The target is a GrdX family protein from Gemella.

Target sequence: MKLITNNPRFSKEKFKDIEVEYHDIDYLEVLKKVRDYVHENWEVVTHPLYGSVKPNETIYRSVVIKESTDLDVASINLISEAVGTFEKFRKNKEVPHWTDRVKDDFSVIDHDLLSNAIKRIL

Starting binder: SKEELKKELKEAETRLKKKKKFFKKRIKEYAKESEEYAKALKEAVKILVKVYNEEIEEIEKKLQ

Co-folded model of the target and the binder:
């Protein structure tokens, strides 16, 4: 399995049976990478918008994926809906200019949510 | 196993309690400086609490 993430708190972290793929990229670009993987016969293990933290507030997104033998239609639909939801939120409101301290707090929340989800998968 | 589920439940409850205490302090600190920051963090923490509560309820259901 892989964790696709833009959260630097994961960048040097190691999990049993999960490879961390860290990129210093936008939230939307994380979703697009997941979409590319899904089209290469990967499936989402965690919902692409897991945690429901608003895309117009947090800048961080982390998604667990796993290899599949076939194209997973449910994953295609989930990632397509996630991209659409993101674009809808950002169309209406830009992310505030957060200070580094506020950004760090959002990174802590993202890291906590996904670390707990990973523990339950493993 | 029932023992694994009980351990998982206790761990989830402990993590939730610690996170609520930590972020309650952070929200209070931000409220002094920026209502926007305090509000945004409060909303994000509500989501985290909701996710933990759903996890806890799921485990409790499996134990029953």

Every structure and outcome here comes from computation, not from measurement.

Is the variant with A to L at binder position 12 predicted to bind more strongly? Yes, it is, and it becomes the incumbent. Neither side chain at this first-helix position keeps a steady contact with the target, so the contacts don't explain the gain.

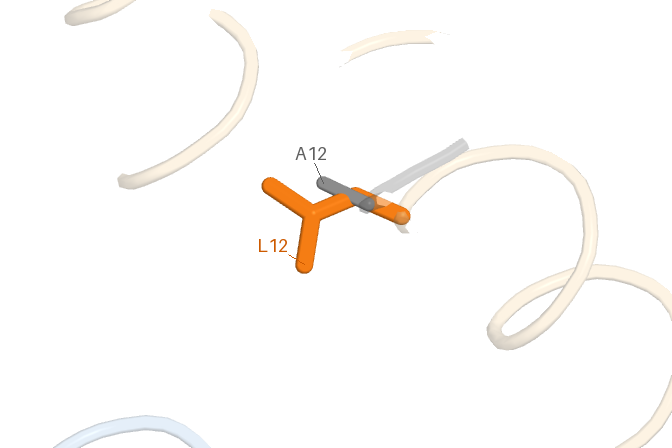
A to L at position 12, with no target residue near enough to draw; close-ups show old side chains in gray, new ones in orange and target residues in blue. The close-ups each come from a single predicted structure, whose polar contacts are dashed; the text follows the consensus of the predictions, so the two can differ.

True or false: R to D at position 15 boosts predicted affinity. False; it goes down. In the first helix, arginine hydrogen-bonds to the target's N116, despite lying near the positive K119. Aspartate makes no steady contact. Elsewhere, the binder's L48 and Y52 lose packing against I109 and D112, though its Y30 gains a bond to the V102 backbone.

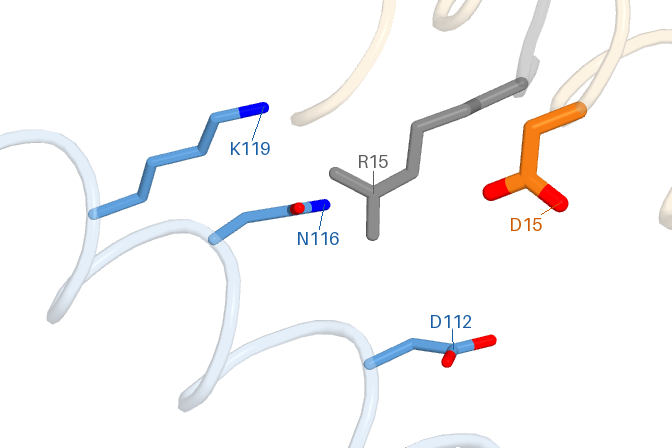
R to D at position 15, with target D112, N116 and K119.

Is K to E at position 19 favourable or unfavourable for predicted binding? Unfavourable. The first-helix lysine forms a salt bridge with the target's D112, whereas glutamate puts one negative charge beside another, a likely source of repulsion. The binder's L48 also slips off I109.

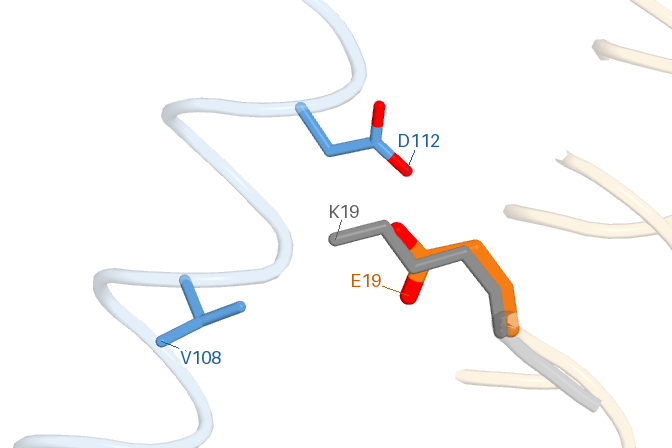
K to E at position 19, with target V108 and D112.

Is R to E at position 15 harmful or helpful to the modelled complex? Harmful. The hydrogen bond to the target's N116 disappears, and the glutamate lies near D112. As at position 19, an acid seems a poor neighbour for that aspartate.

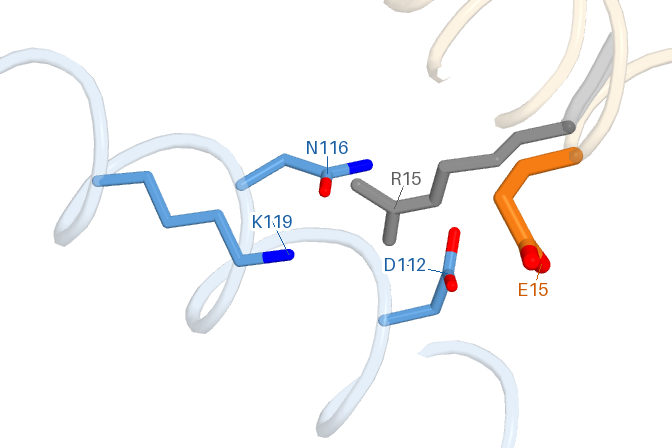
R to E at position 15, with target D112, N116 and K119.

With E to A at position 43, which way does predicted binding move? Neither way. This second-helix glutamate pairs with the target's K54 but also sits near the negative E57, which alanine only grazes. Removing an attraction and a repulsion together may cancel out.

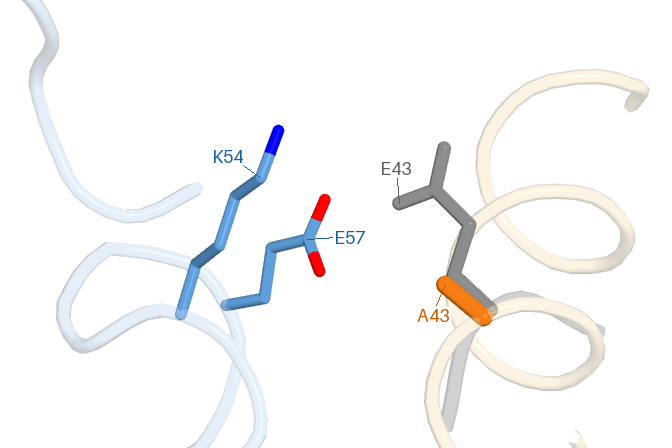
E to A at position 43, with target K54 and E57.

Is the variant with E to N at position 43 predicted to bind more strongly? No, it appears comparable. Neutral asparagine also gives up both charge interactions. Farther off, the binder's Y30 changes how it bonds to the target's R101 and leaves D105, which bonds to the binder's Y37 instead.

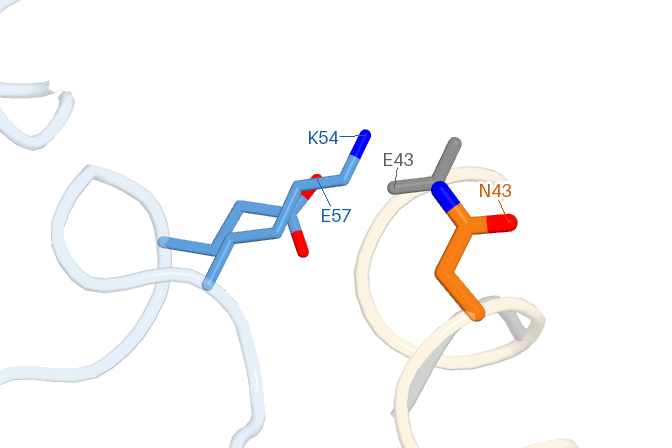
E to N at position 43, with target K54 and E57.

True or false: I to S at position 47 raises predicted affinity. False; it stays level. Isoleucine, in the second helix, rests on the target's loop at G51 and S52. Serine keeps only S52 but hydrogen-bonds to its backbone, perhaps making up for the lost packing.

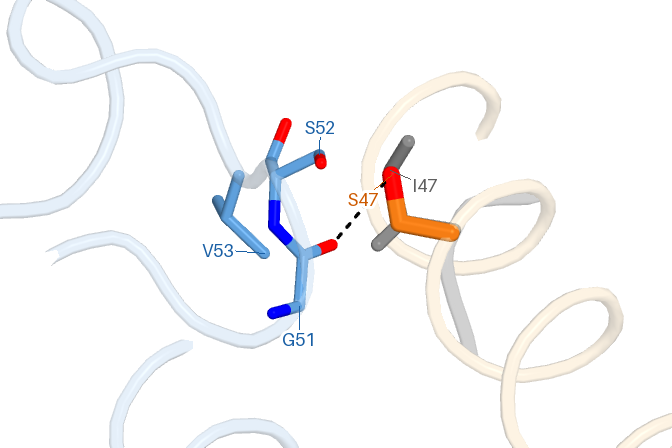
I to S at position 47, with target G51, S52 and V53.

Is R to I at position 15 favourable or unfavourable for predicted binding? Unfavourable. Isoleucine cannot hydrogen-bond to the target's N116 and finds no steady partner. The binder's F23, Y37 and L48 each lose some packing, while its A44 gains I109. Negative charge evidently isn't the only liability at this position.

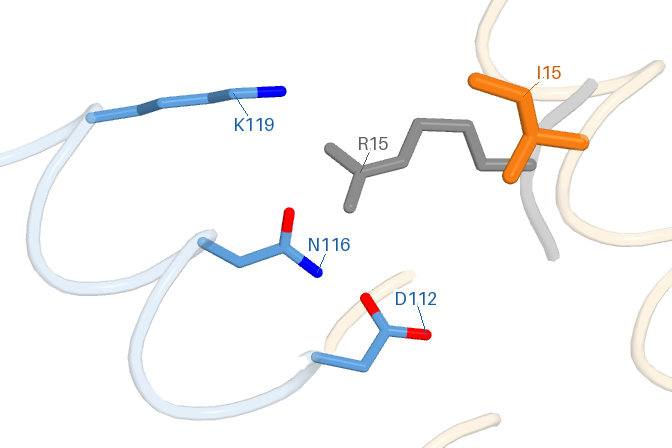
R to I at position 15, with target D112, N116 and K119.

Is Y to F at position 30 harmful or helpful to the modelled complex? Harmful. This first-helix tyrosine lies against the target's R101, V102 and D105, hydrogen-bonding to the R101 backbone and to D105. Phenylalanine still covers R101 and V102 but loses the bonds and the D105 contact, which points to the hydroxyl as an anchor.

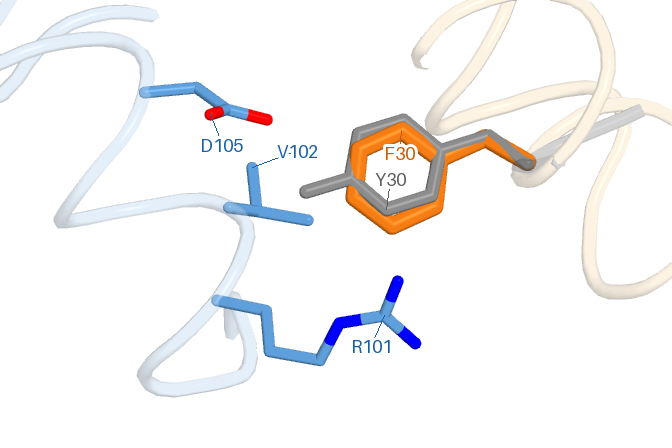
Y to F at position 30, with target R101, V102 and D105.

With L to I at position 41, which way does predicted binding move? Upward, and this variant is the new incumbent. Leucine, in the second helix, only brushes the target's D105 and I109, while isoleucine settles against V102 and F106. Branching closer to the backbone seems to fit this hydrophobic patch better.

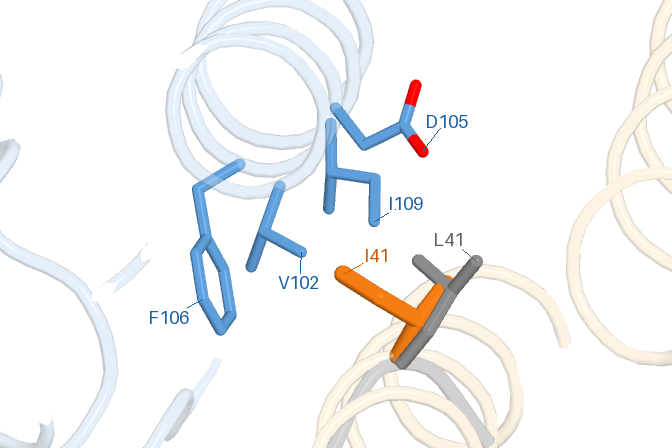
L to I at position 41, with target V102, D105, F106 and I109.

Is the variant with E to M at position 29 predicted to bind more strongly? No, it looks much the same. A salt bridge from the first helix to the target's R101 gives way to methionine packing against that arginine, apparently an even trade. The binder's E43 also moves away from both K54 and E57.

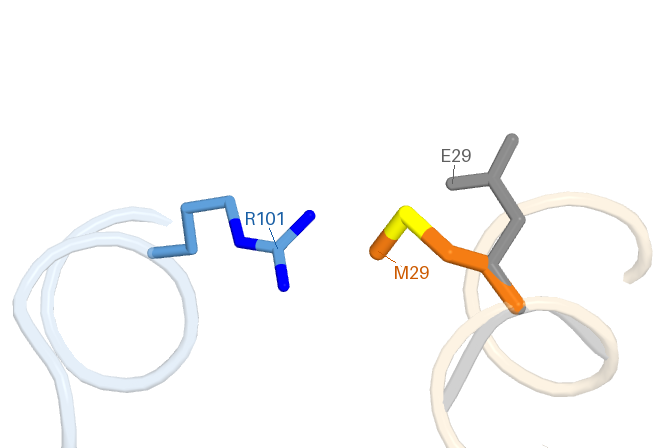
E to M at position 29, with target R101.

True or false: I to Q at position 47 boosts predicted affinity. False; it holds steady. In this incumbent, isoleucine touches the target's G51, S52 and V53, and glutamine retains G51 and V53. The loop seems to accept a polar neighbour as readily as a greasy one.

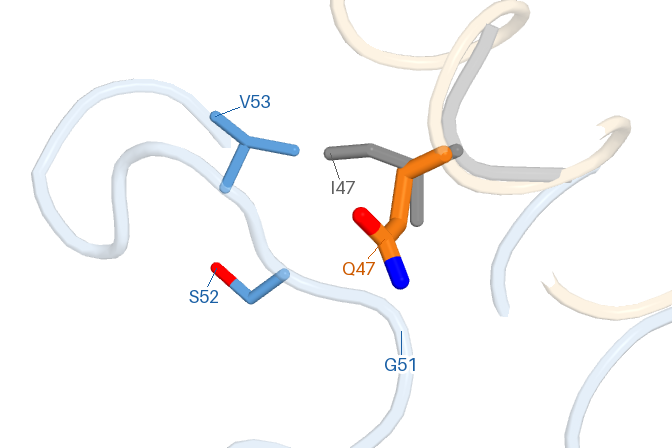
I to Q at position 47, with target G51, S52 and V53.

Is A to Y at position 44 favourable or unfavourable for predicted binding? Favourable, and the substitution joins the incumbent. From the second helix, alanine reaches only the target's F106. Tyrosine spans loop residues V53 and T58 and helix residues F106, I109 and L113, probably filling a largely hydrophobic space that alanine leaves open. The gain comes even though the binder's K19 and E43 lose their salt bridges and its I41 lets go of V102.

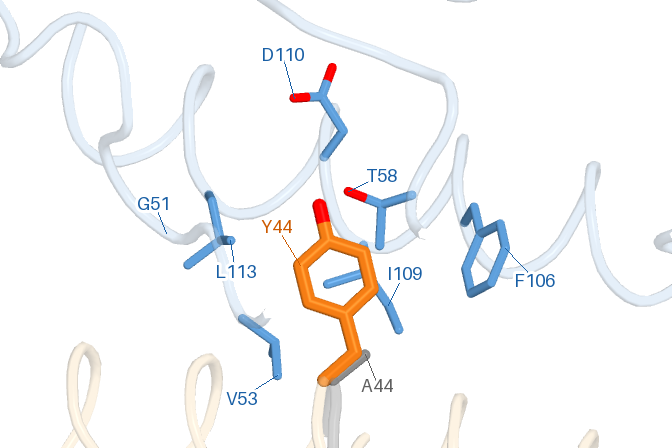
A to Y at position 44, with target G51, V53, T58, F106, I109, D110 and L113.

Is I to V at position 47 harmful or helpful to the modelled complex? Neither; it is roughly neutral. Isoleucine now touches just the target's G51. Valine adds V53, but the binder's E43 loses that same contact, so the packing may simply change hands.

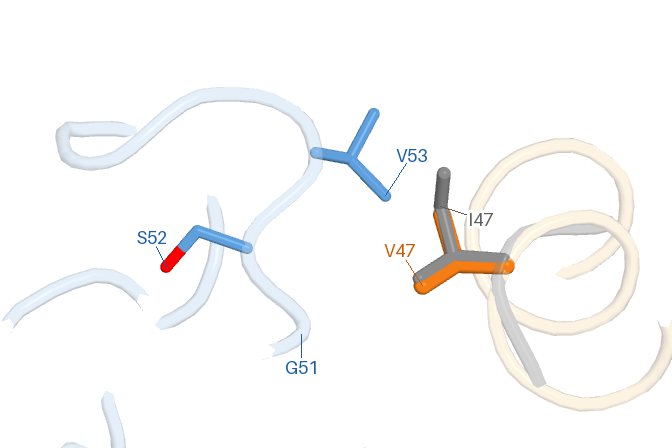
I to V at position 47, with target G51, S52 and V53.

With E to Y at position 55, which way does predicted binding move? There is no clear shift. Late in the second helix, glutamate both packs against the target's R120 and forms a salt bridge with it. Tyrosine keeps only the packing, but the binder's E58 takes over the bridge and its K19 rejoins D112, which may compensate.

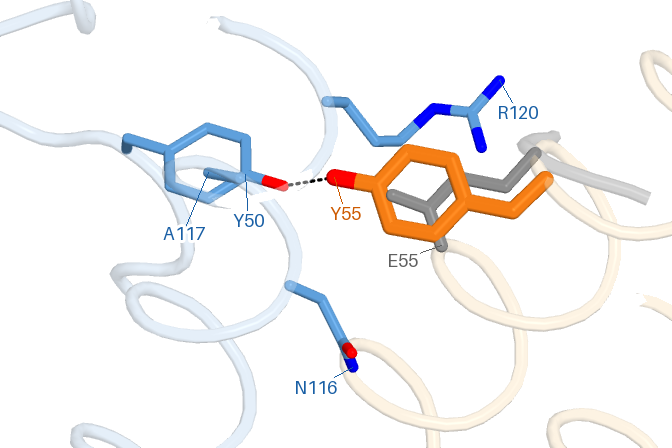
E to Y at position 55, with target Y50, N116, A117 and R120.

Is the variant with F to Y at position 23 predicted to bind more strongly? No, it appears comparable. The first-helix phenylalanine rests on the target's D105 and I109. Tyrosine keeps I109, and its hydroxyl finds no partner on the target. Meanwhile, the binder's R26 packs against D105 and its K19 pairs with D112.

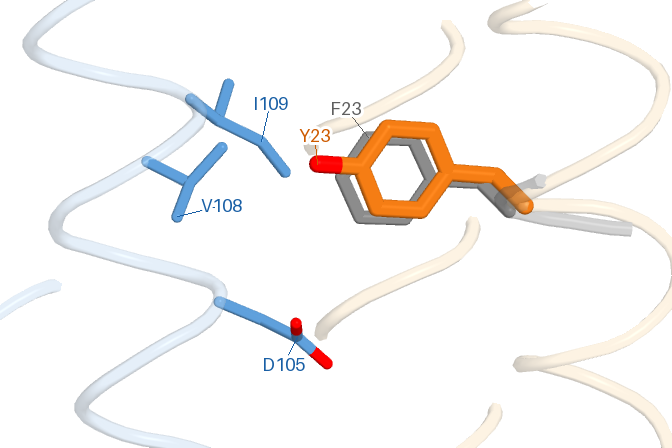
F to Y at position 23, with target D105, V108 and I109.

True or false: Y to F at position 44 raises predicted affinity. False; it falls. Phenylalanine holds on to the target's T58, F106 and I109 but loses V53 and L113. The tyrosine shows no hydrogen bond to the target, so its hydroxyl may matter by extending the side chain or positioning the ring.

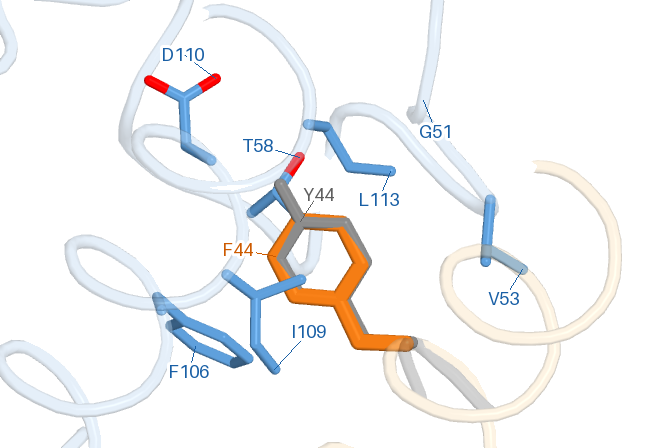
Y to F at position 44, with target G51, V53, T58, F106, I109, D110 and L113.

Is R to N at position 15 favourable or unfavourable for predicted binding? Neither; it looks neutral. Asparagine makes no steady contact, while the binder's K19 regains its bridge to the target's D112. The bond to N116 is lost here too, so its loss alone is unlikely to explain the earlier setbacks at this position, although those trials use a different incumbent.

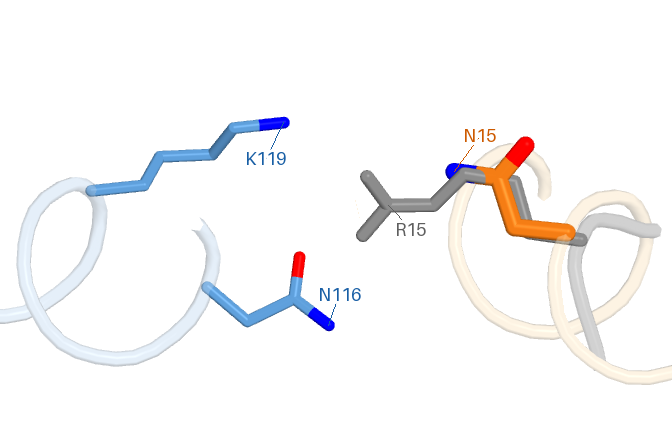
R to N at position 15, with target N116 and K119.

The best design carries A to L at position 12, L to I at position 41 and A to Y at position 44. It is predicted to bind far better than the starting binder, with a confidently modelled interface.

Final binder: SKEELKKELKELETRLKKKKKFFKKRIKEYAKESEEYAKAIKEYVKILVKVYNEEIEEIEKKLQ

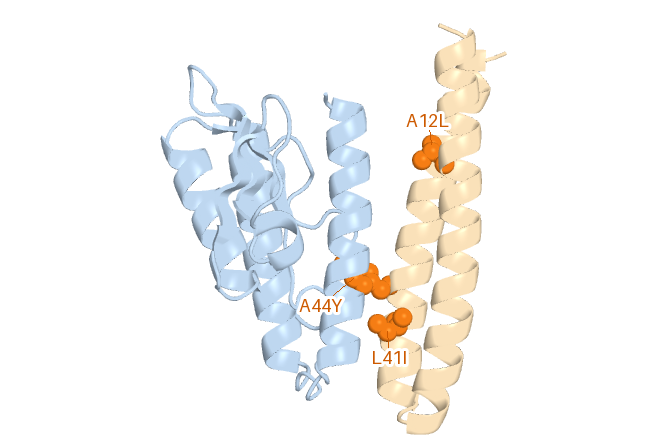
The final complex, with the target in pale blue, the binder in pale orange and side chains that differ from the start as orange spheres.

The predictions favor a binder that fills the target's hydrophobic surface around F106, I109 and L113. Tyrosine at binder position 44 does this better than alanine or phenylalanine, and isoleucine suits position 41 better than leucine. The binder's F23, Y37, A40, L48 and V51 supply the surrounding packing, and leucine is preferred at position 12 without any steady target contact.

On the polar side, the predictions favor tyrosine at binder position 30, bonded to the target's R101 and D105. The binder's R26 also pairs with D105, and its Y52 bonds to D112 and N116, though neither is tested by substitution. Positions 23, 29, 43, 47 and 55 tolerate the alternatives tried, and position 15 accepts arginine or asparagine. The changes to avoid are an acid at 15 or 19, near the target's D112, isoleucine at 15, and removing the hydroxyl at 30 or 44.